Edits to an antibody Fv against a SAP domain-containing protein

The surface covered by the binder consisted mainly of helical segments and a connecting loop in a SAP domain-containing protein from Pseudomonadota. The binder was an antibody Fv with a heavy and a light chain. All structures and outcomes here were predicted by computer, and none was measured.

Target sequence, possibly one domain of the protein: MIYQTTCGIIFKGDRVKKGVQLDLTKEEAAHLGTDVVPFATVEAKEEVKVEPKEVSEMTHAELKAYAEELGLSKAGSKADLEERIKLSLEAKEEVKS

Starting Fv: VH: EVQLVESGGGVVQPGRSLRLSCAASEFTFSLYFMHWVRQAPGKGLEWVALITPREGTTYYADSVKGRFTISRDNSKNTLYLQMNSLRAEDTAVYYCARENWGLFSGILGMDVWGQGTTVTVSS VL: EIVMTQSPAFMSATPGDKVNISCKASQDVDDLVNWYQQKPGEAAIFIIQEASTLLPGISPRFSGSGYGTDFTLTINNIESEDAAYYFCLQSEDNPYTFGGGTKVEIK

Co-folded model of the target and the binder:
């Protein structure tokens, strides 16, 4: 059943932001309590879908949004965000090989 | 099991230099943002410097810029703070800390700190 | 450069009290405020990330709220083990800056 988070949580070791949709069992939803609500009655918030583009061409706000999508820290300068995103993508490619 | 251990603190006269070390173990040191944070006696925490992963970009608090240099040796899993032109107001306990940033877990912040090393600058 | 103003600087509480600690940023820092607990002579412990997310292993008596410039750390049903300094930290931009700290004592 689809639920939407009402605040930031850590779920199964991963950070989950407010407004994220999760497919939860009844037991999982009960454990999270008021931190999630059934999605069917919630007005959908449009998540920013960041199409892949060159990281060097992104604004600071775009970098924060992309970092958040990837589950990464939004902290620091534009350069810090660019570095985290690049390192994260490199690590994922190495796992695939 | 993850550990950070600072060393190199001591008593020095104003104007002298001191080098702090922070030995890291049980994590992939080169992939973490590393920080120095200090605390003067009876005072709050003050962020001092950070170095980014790998060969690292550095950032400094205004109070230490131009006098302190943060560096890392990834082959030795060691973080350094070179402190030049020391002043009485640099007297503090110096902590190193790693910053988790989401690559390996959902934790986002300075999650592991060392025990600190004490620097006293007095005449 | 971003100033974090923390209040009160000191408070005394009785076991069972609800305690609120305020942290105000000099400019918009989104939700990029972390909270730390420090007992005397020890390194800080990470308790709240990104304004409101509780770290694993931290008592659910702790909670955080805020966005933009106004942030609050709340300790419900305070216990003697909660006597400590509490610090907010903004990390929206370099340099990172701590609040001045709040010393909490338990009677």
């Amino acid at each position: 059943m689809i639920y939407q988070t009402t605040c930031g949580i850590i779920f199964k070791g991963d950070r989950v932001k407010k407004g994220v949709q999760l497919d939860l069992t009844k037991e999982e939803a009960a454990h999270l309590g008021t931190d999630v609500v059934p999605f069917a009655t919630v007005e959908a918030k449009e998540e920013v879908k960041v199409e892949p583009k060159e990281v060097s061409e992104m604004t600071h706000a775009e970098l924060k949004a992309y970092a958040e999508e990837l589950g990464l820290s939004k902290a620091g300068s534009k350069a810090d965000l660019e570095e985290r995103i690049k390192l994260s993508l490199e690590a994922k490619e190495e796992v695939k090989s | 099991e993850v550990q950070l251990v600072e060393s190199g603190g001591g008593v020095v006269q104003p104007g002298r230099s001191l080098r702090l070390s922070c030995a890291a173990s049980e994590f992939t040191f080169s992939l973490y943002f590393m920080h120095w944070v200090r605390q003067a006696p009876g005072k709050g925490l003050e962020w001092v410097a950070l170095i980014t992963p790998r060969e690292g970009t550095t950032y400094y608090a205004d109070s230490v810029k131009g006098r302190f240099t943060i560096s890392r040796d990834n082959s030795k899993n060691t973080l350094y703070l070179q402190m030049n032109s020391l002043r009485a107001e640099d007297t503090a306990v110096y902590y190193c800390a790693r910053e988790n940033w989401g690559l390996f877990s959902g934790i986002l912040g300075m999650d592991v700190w060392g025990q600190g090393t004490t620097v006293t600058v007095s005449s | 450069e971003i100033v974090m103003t923390q209040s009160p600087a000191f408070m005394s509480a009785t076991p069972g009290d609800k305690v609120n600690i305020s942290c105000k940023a000099s400019q918009d820092v989104d939700d990029l405020v972390n909270w730390y607990q420090q007992k005397p002579g020890e390194a800080a412990i990470f308790i709240i990330q990104e304004a409101s997310t509780l770290l694993p292993g931290i008592s659910p008596r702790f909670s955080g709220s805020g966005y933009g410039t106004d942030f609050t750390l709340t300790i419900n049903n305070i216990e003697s083990e909660d006597a400590a300094y509490y610090f907010c930290l903004q990390s929206e931009d370099n340099p990172y800056t701590f609040g001045g700290g709040t010393k909490v004592e338990i009677k």

Numbering is sequential along each chain, rather than following an antibody convention. The target's loop ran from G71 to S77, preceded by a helix bearing H60 and K64 and followed by one bearing D80, E83, R84, L87 and E90. Each trial was built on and compared with the baseline, the best design up to that point.

Trial 1. Heavy F33H replaced a CDR-H1 phenylalanine that lay against target D80 and R84. The edit was predicted to boost binding and entered the baseline. Histidine formed hydrogen bonds with both residues, and a polar ring probably suited this charged pair better than a hydrocarbon one. Contacts also changed nearby: heavy L31 reached target L87 and heavy T57 bonded to target E83, while heavy E99 lost its salt bridge to target R84, and heavy Y59 and light N94 lost their bonds to target D80.

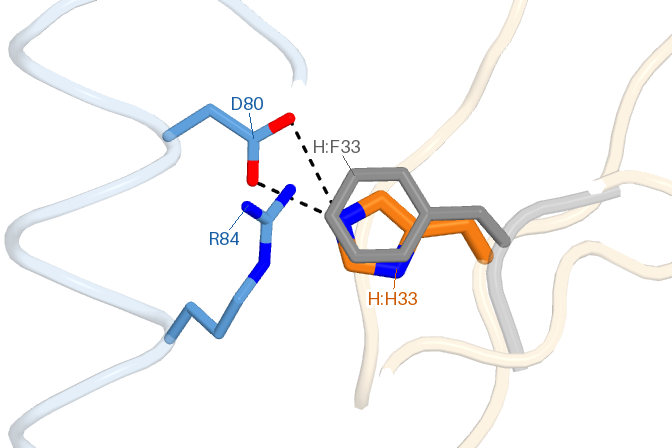
Heavy F33H beside target D80 and R84, with the old side chain in gray, the new one in orange and target residues in blue. The close-ups each come from a single predicted structure, whose polar contacts are dashed; the text follows the consensus of the predictions, so the two can differ.

Trial 2. Light D31S removed a CDR-L1 salt bridge to target K74, and light S91R altered a CDR-L3 residue whose backbone bonded to that of target G76. The modelled interaction became much weaker, and the pair was discarded. The complex could not be placed reliably. A long, positive arginine may have fitted poorly against the lysine-bearing loop, but the two edits were not separated.

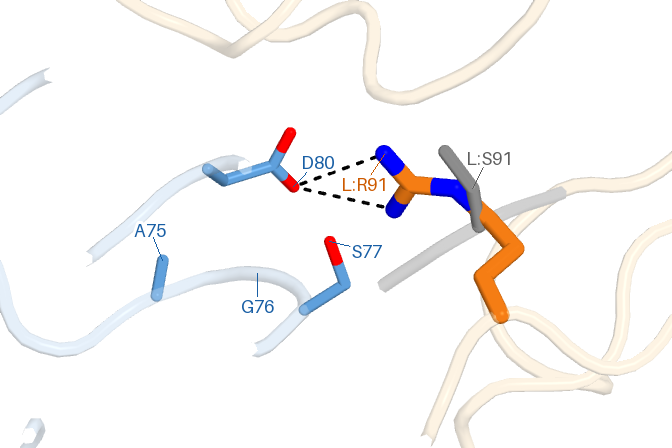
Light S91R near target A75, G76, S77 and D80.

Trial 3. Light S91T added a methyl group at the position that shared a backbone hydrogen bond with target G76. Predicted binding was essentially unchanged, so serine stayed. Threonine preserved the bond and also touched target A75, suggesting room for a small branched side chain, though with no evident benefit.

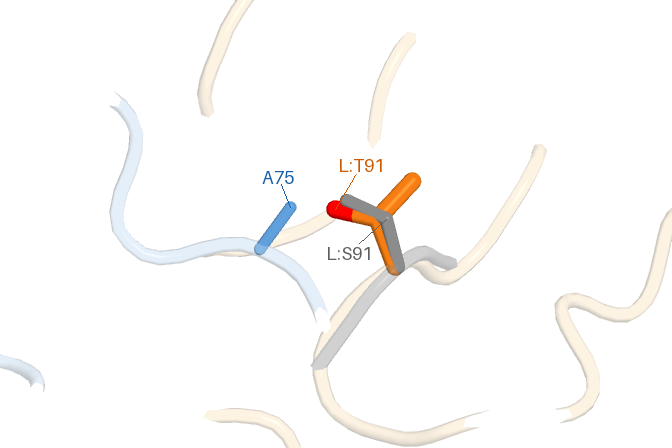
Light S91T beside target A75.

Trial 4. Heavy H33L, R54L and E99R were made together. H33 had bonded to target D80 and R84, R54 had rested on target L87 while pairing with E90, and E99 had only grazed target S73 and A75. The combination was predicted to diminish binding sharply and was rejected. No dependable structure emerged. Stripping two polar side chains and introducing a positive charge near target R84 could each have contributed.

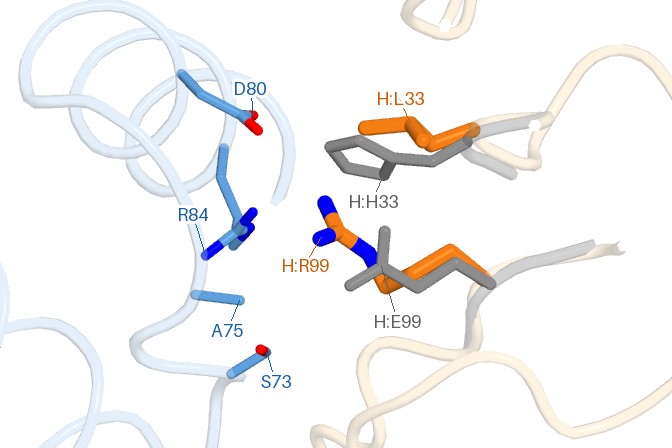
Heavy E99R and H33L, overlaid on the earlier pose, with target S73, A75, D80 and R84.

Trial 5. Light N94G removed a CDR-L3 side chain in faint contact with target G76, S77 and D80. The modelled interaction weakened, and asparagine was retained. Glycine still brushed G76 and S77 but no longer reached D80. New packing of heavy T52 on target D80 and light Y96 on target G76 evidently did not compensate. The asparagine may have offered a useful polar partner, or glycine may have made the CDR too flexible.

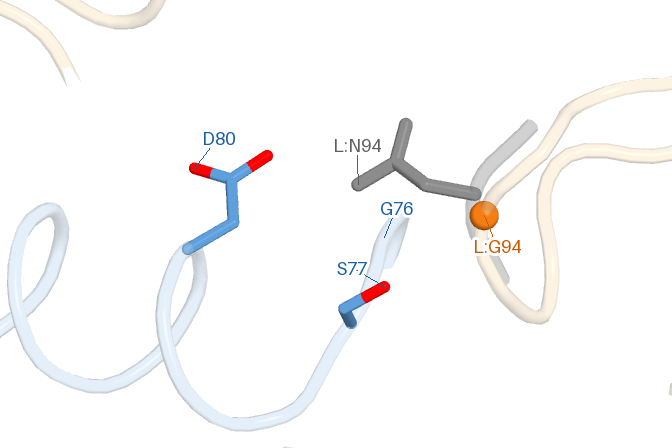
Light N94G near target G76, S77 and D80.

Trial 6. Light Y96N shortened a CDR-L3 residue that skimmed target A75, G76 and D80. The prediction hardly moved, and the baseline stood. Asparagine made no lasting target contact. Heavy H33 lost its bond to target D80, and heavy T52 and T57 lost theirs to target E83, whereas heavy Y59 bonded to target D80 and light E92 to the backbone of target G76. These exchanges may have roughly cancelled.

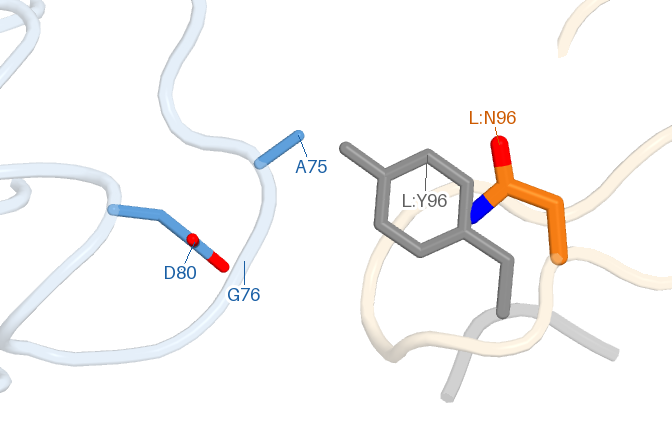
Light Y96N near target A75, G76 and D80.

Trial 7. Heavy T57N changed a CDR-H2 residue bonded to target E83, light D31N neutralized the partner of target K74, and light L55V shortened a CDR-L2 residue with no stable target contact. Together they were predicted to diminish binding, and the variant was dropped. Both asparagines formed hydrogen bonds with the same partners as before, V55 stayed clear of the target, and heavy W101 lost contact with target S88. These modest differences did not identify the responsible edit.

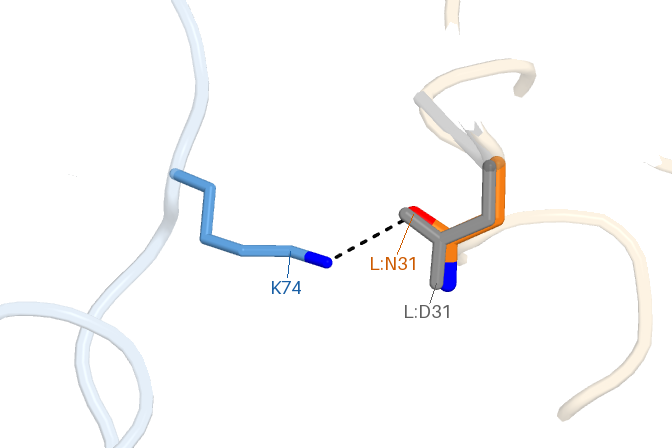
Light D31N beside target K74.

Trial 8. Light L32Y, D93S and Y96R replaced, respectively, a leucine against target K74, an aspartate against target H60 and the tyrosine at the fringe of target A75, G76 and D80. A far weaker modelled interaction ruled the set out. The binder's position was too uncertain for contacts to be read. Added bulk at light position 32 and a more positive charge facing the target's lysines were both plausible causes.

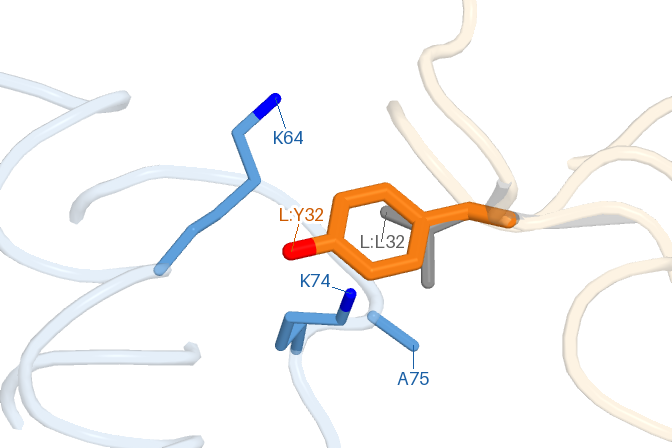
Light L32Y, overlaid on the earlier pose, with target K64, K74 and A75.

Trial 9. Heavy L31F enlarged a residue touching target L87, heavy L108E put a charge where CDR-H3 met target S73, and light T53G trimmed a residue without a persistent contact. Binding was predicted to diminish greatly, and none of the edits was kept. Again there was no trustworthy structure. Burying glutamate against the loop could have been costly, although the other edits might have shared the blame.

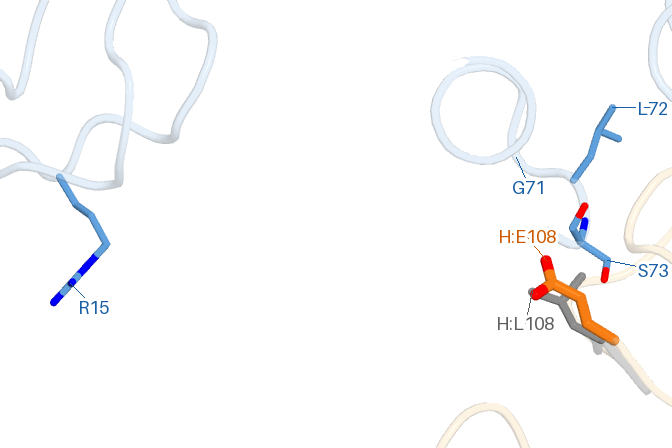
Heavy L108E near target R15, G71, L72 and S73.

Trial 10. Heavy L108F was combined with light D30E and S91V. The old residues had respectively touched target S73, formed a salt bridge with target K64 and bonded to the backbone of target G76. The modelled interaction grew stronger, and all three edits joined the baseline. F108 spread across target G71, L72 and S73. E30 kept the salt bridge and also packed against K64, while V91 kept the backbone bond and reached target A75. Fuller packing with the polar links intact was a likely explanation, but no single edit could be credited.

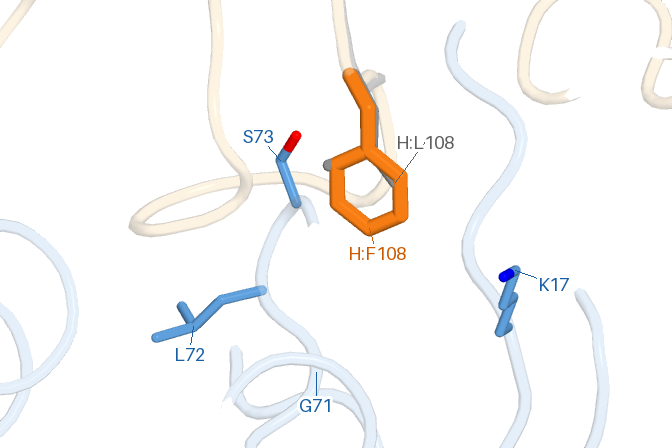
Heavy L108F, with the old binder overlaid on the new pose, near target K17, G71, L72 and S73.

Trial 11. Light D31N, now alone, replaced the aspartate paired with target K74. It left predicted binding about level and was not adopted. A hydrogen bond took the place of the salt bridge, so a neutral polar partner seemed sufficient. This cast some suspicion on the other edits of trial 7, although the baseline had since changed.

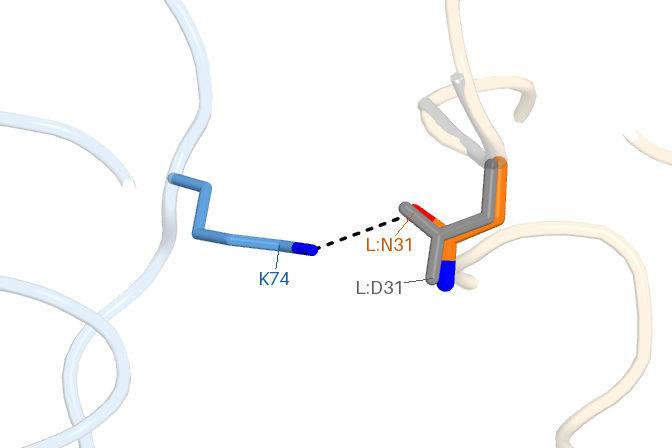
Light D31N and target K74.

Trial 12. Light L32D exchanged the CDR-L1 leucine lying against target K74 for an acid. The edit was predicted to diminish binding, so leucine remained. The loss came despite new salt bridges from D32 to target K64 and K74 and from light E50 to target K74. Heavy L103 also lost contact with target S88. Leucine probably shielded the hydrocarbon stem of K74, whereas aspartate had to shed water and sit among other light-chain acids.

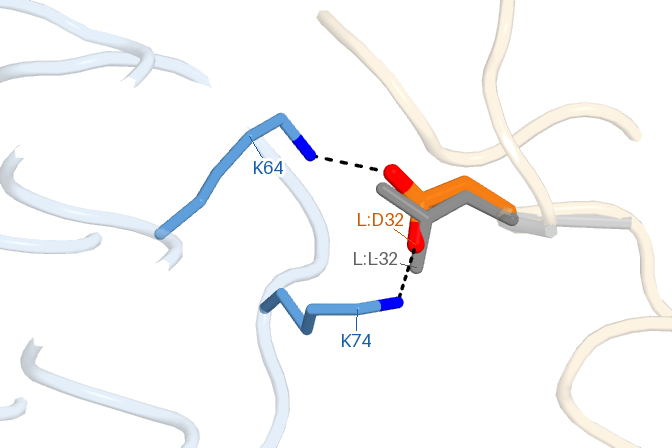
Light L32D, with the old binder overlaid on the new pose, beside target K64 and K74.

Trial 13. Heavy L103K changed a CDR-H3 leucine resting on target S88 and A91. It came with light P56R, at a position without regular target contact, and light Y96V, at the tyrosine bordering target A75, G76 and D80. The modelled interaction weakened severely, and the baseline was kept. K103 bonded to the backbone of target S88 in place of the former packing, and neither light-chain replacement held a contact. Light N94 gained a bond to target D80, while heavy T57 lost one to target E83. Lost nonpolar packing and added positive charge may both have mattered.

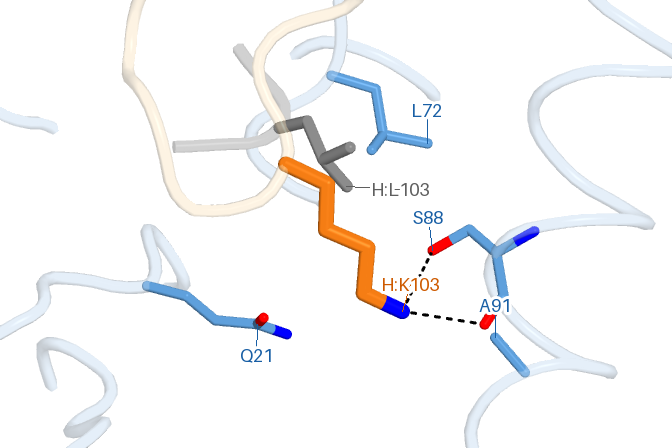
Heavy L103K near target Q21, L72, S88 and A91.

Trial 14. Heavy L50S in CDR-H2 and light L55V in CDR-L2 shrank two residues that had no sustained contact with the target. The pair was predicted to boost binding and was carried forward. Neither replacement engaged the target, but CDR-H2 was rearranged around target E83: heavy R54 formed a salt bridge with it, and heavy T52 and P53 packed against it. Hydrogen bonds from heavy T52 and T57 to target E83, and from heavy Y59 to target S77, disappeared. The benefit was presumably indirect and could not be assigned to either edit.

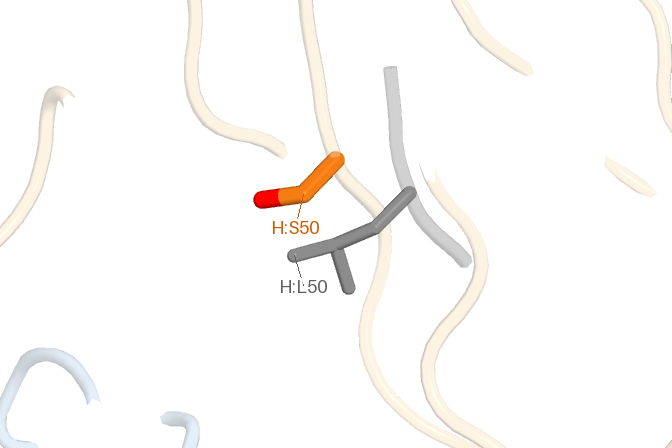
Heavy L50S, with no target residue close enough to be drawn.

Trial 15. Heavy E99A removed a CDR-H3 glutamate that, in this baseline, again formed a salt bridge with target R84. The result was a weaker modelled interaction, and glutamate was preserved. Alanine made no consistent contact, and the binder shifted. Heavy H33 lost its bonds to target D80 and R84, and heavy W101 left target L72 while gaining contacts with S73 and A75. The glutamate therefore seemed to help hold the surrounding interface in register.

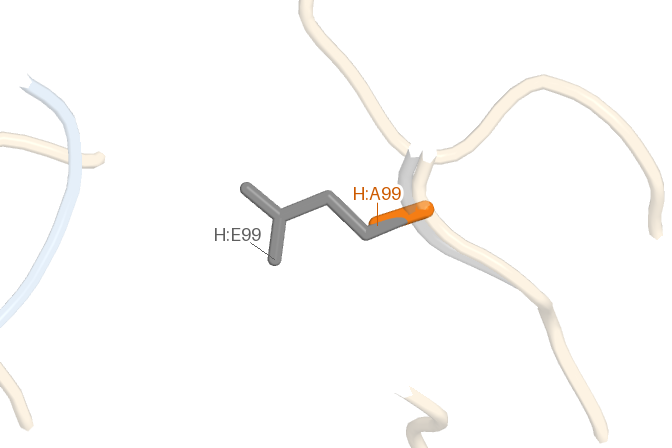
Heavy E99A, with the old binder overlaid on the new pose and no target residue near enough to be shown.

Trial 16. Heavy G102T added a side chain where CDR-H3 passed lightly over target G71 and L72, and light L32Y enlarged the leucine against target K74. The two were predicted to diminish binding substantially and were set aside. The binder adopted a different pose, with the T102 backbone bonded to target R84 and Y32 bonded to target H60 and K64. Either larger residue might have been incompatible with the earlier fit.

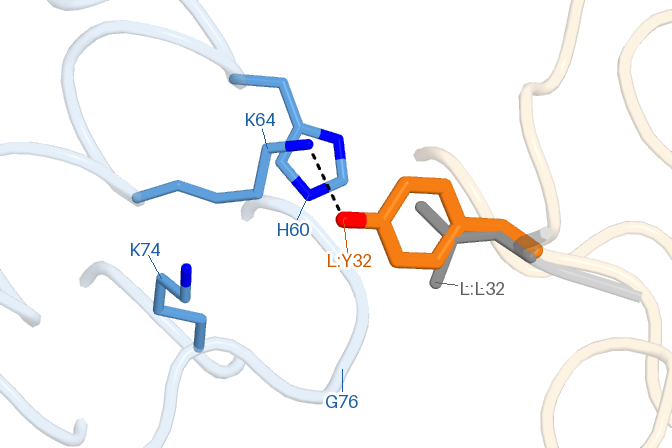
Light L32Y, with the old binder overlaid on the new pose, among target H60, K64, K74 and G76.

Trial 17. Heavy G102L changed only the glycine that grazed target G71 and L72. The modelled interaction became far weaker, and glycine stayed. Leucine packed against target R84 and L87, but the binder moved, separating heavy L31 from target L87 and heavy H33 from target D80. Heavy Y59 and W101 met D80 instead. Together with trial 16, this suggested that the position needed glycine's small size or its backbone freedom.

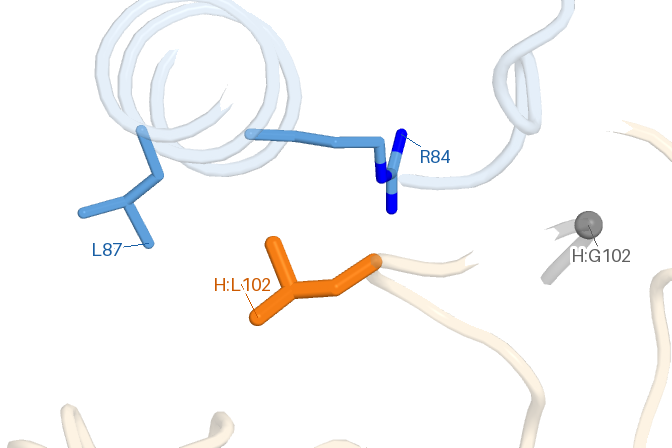
Heavy G102L, with the old binder overlaid on the new pose, near target R84 and L87.

The best design overall came from trial 14 and carried heavy F33H, L50S and L108F with light D30E, L55V and S91V. It was predicted to bind far more strongly than the starting Fv, and its interface was modelled with confidence.

Final Fv: VH: EVQLVESGGGVVQPGRSLRLSCAASEFTFSLYHMHWVRQAPGKGLEWVASITPREGTTYYADSVKGRFTISRDNSKNTLYLQMNSLRAEDTAVYYCARENWGLFSGIFGMDVWGQGTTVTVSS VL: EIVMTQSPAFMSATPGDKVNISCKASQDVEDLVNWYQQKPGEAAIFIIQEASTLVPGISPRFSGSGYGTDFTLTINNIESEDAAYYFCLQVEDNPYTFGGGTKVEIK

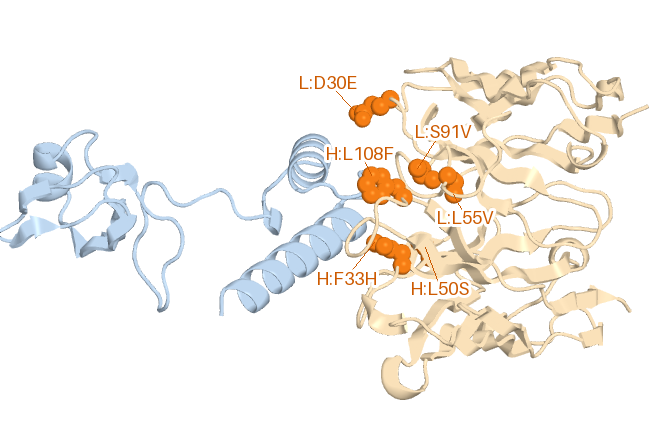
The whole final complex, with the target in pale blue, the binder in pale orange and side chains that differ from the start as orange spheres.

On the target's later helix, the predictions favored polar partners for the charged residues: histidine at heavy 33 for target D80 and R84, glutamate at heavy 99 for R84, and asparagine at light 94 near S77 and D80. Heavy R54 paired with target E83 and E90, and heavy W101 covered target L72, R84 and L87, though neither was tested alone. Along the target's loop, the preferred design placed phenylalanine at heavy 108 against L72 and S73, valine at light 91 against A75, and leucine at light 32 against K74. Light E30 and E92 supplied acids for target K64, while either aspartate or asparagine at light 31 served target K74.

The predictions disfavored a larger residue at heavy 102, aspartate at light 32, and loss of the side chains at heavy 99 and light 94. Every variant that introduced arginine or lysine also fared much worse, although always alongside other edits. Overall, they favored closer packing that preserved the pose and its central polar contacts over extra salt bridges or bulk that disturbed the fit.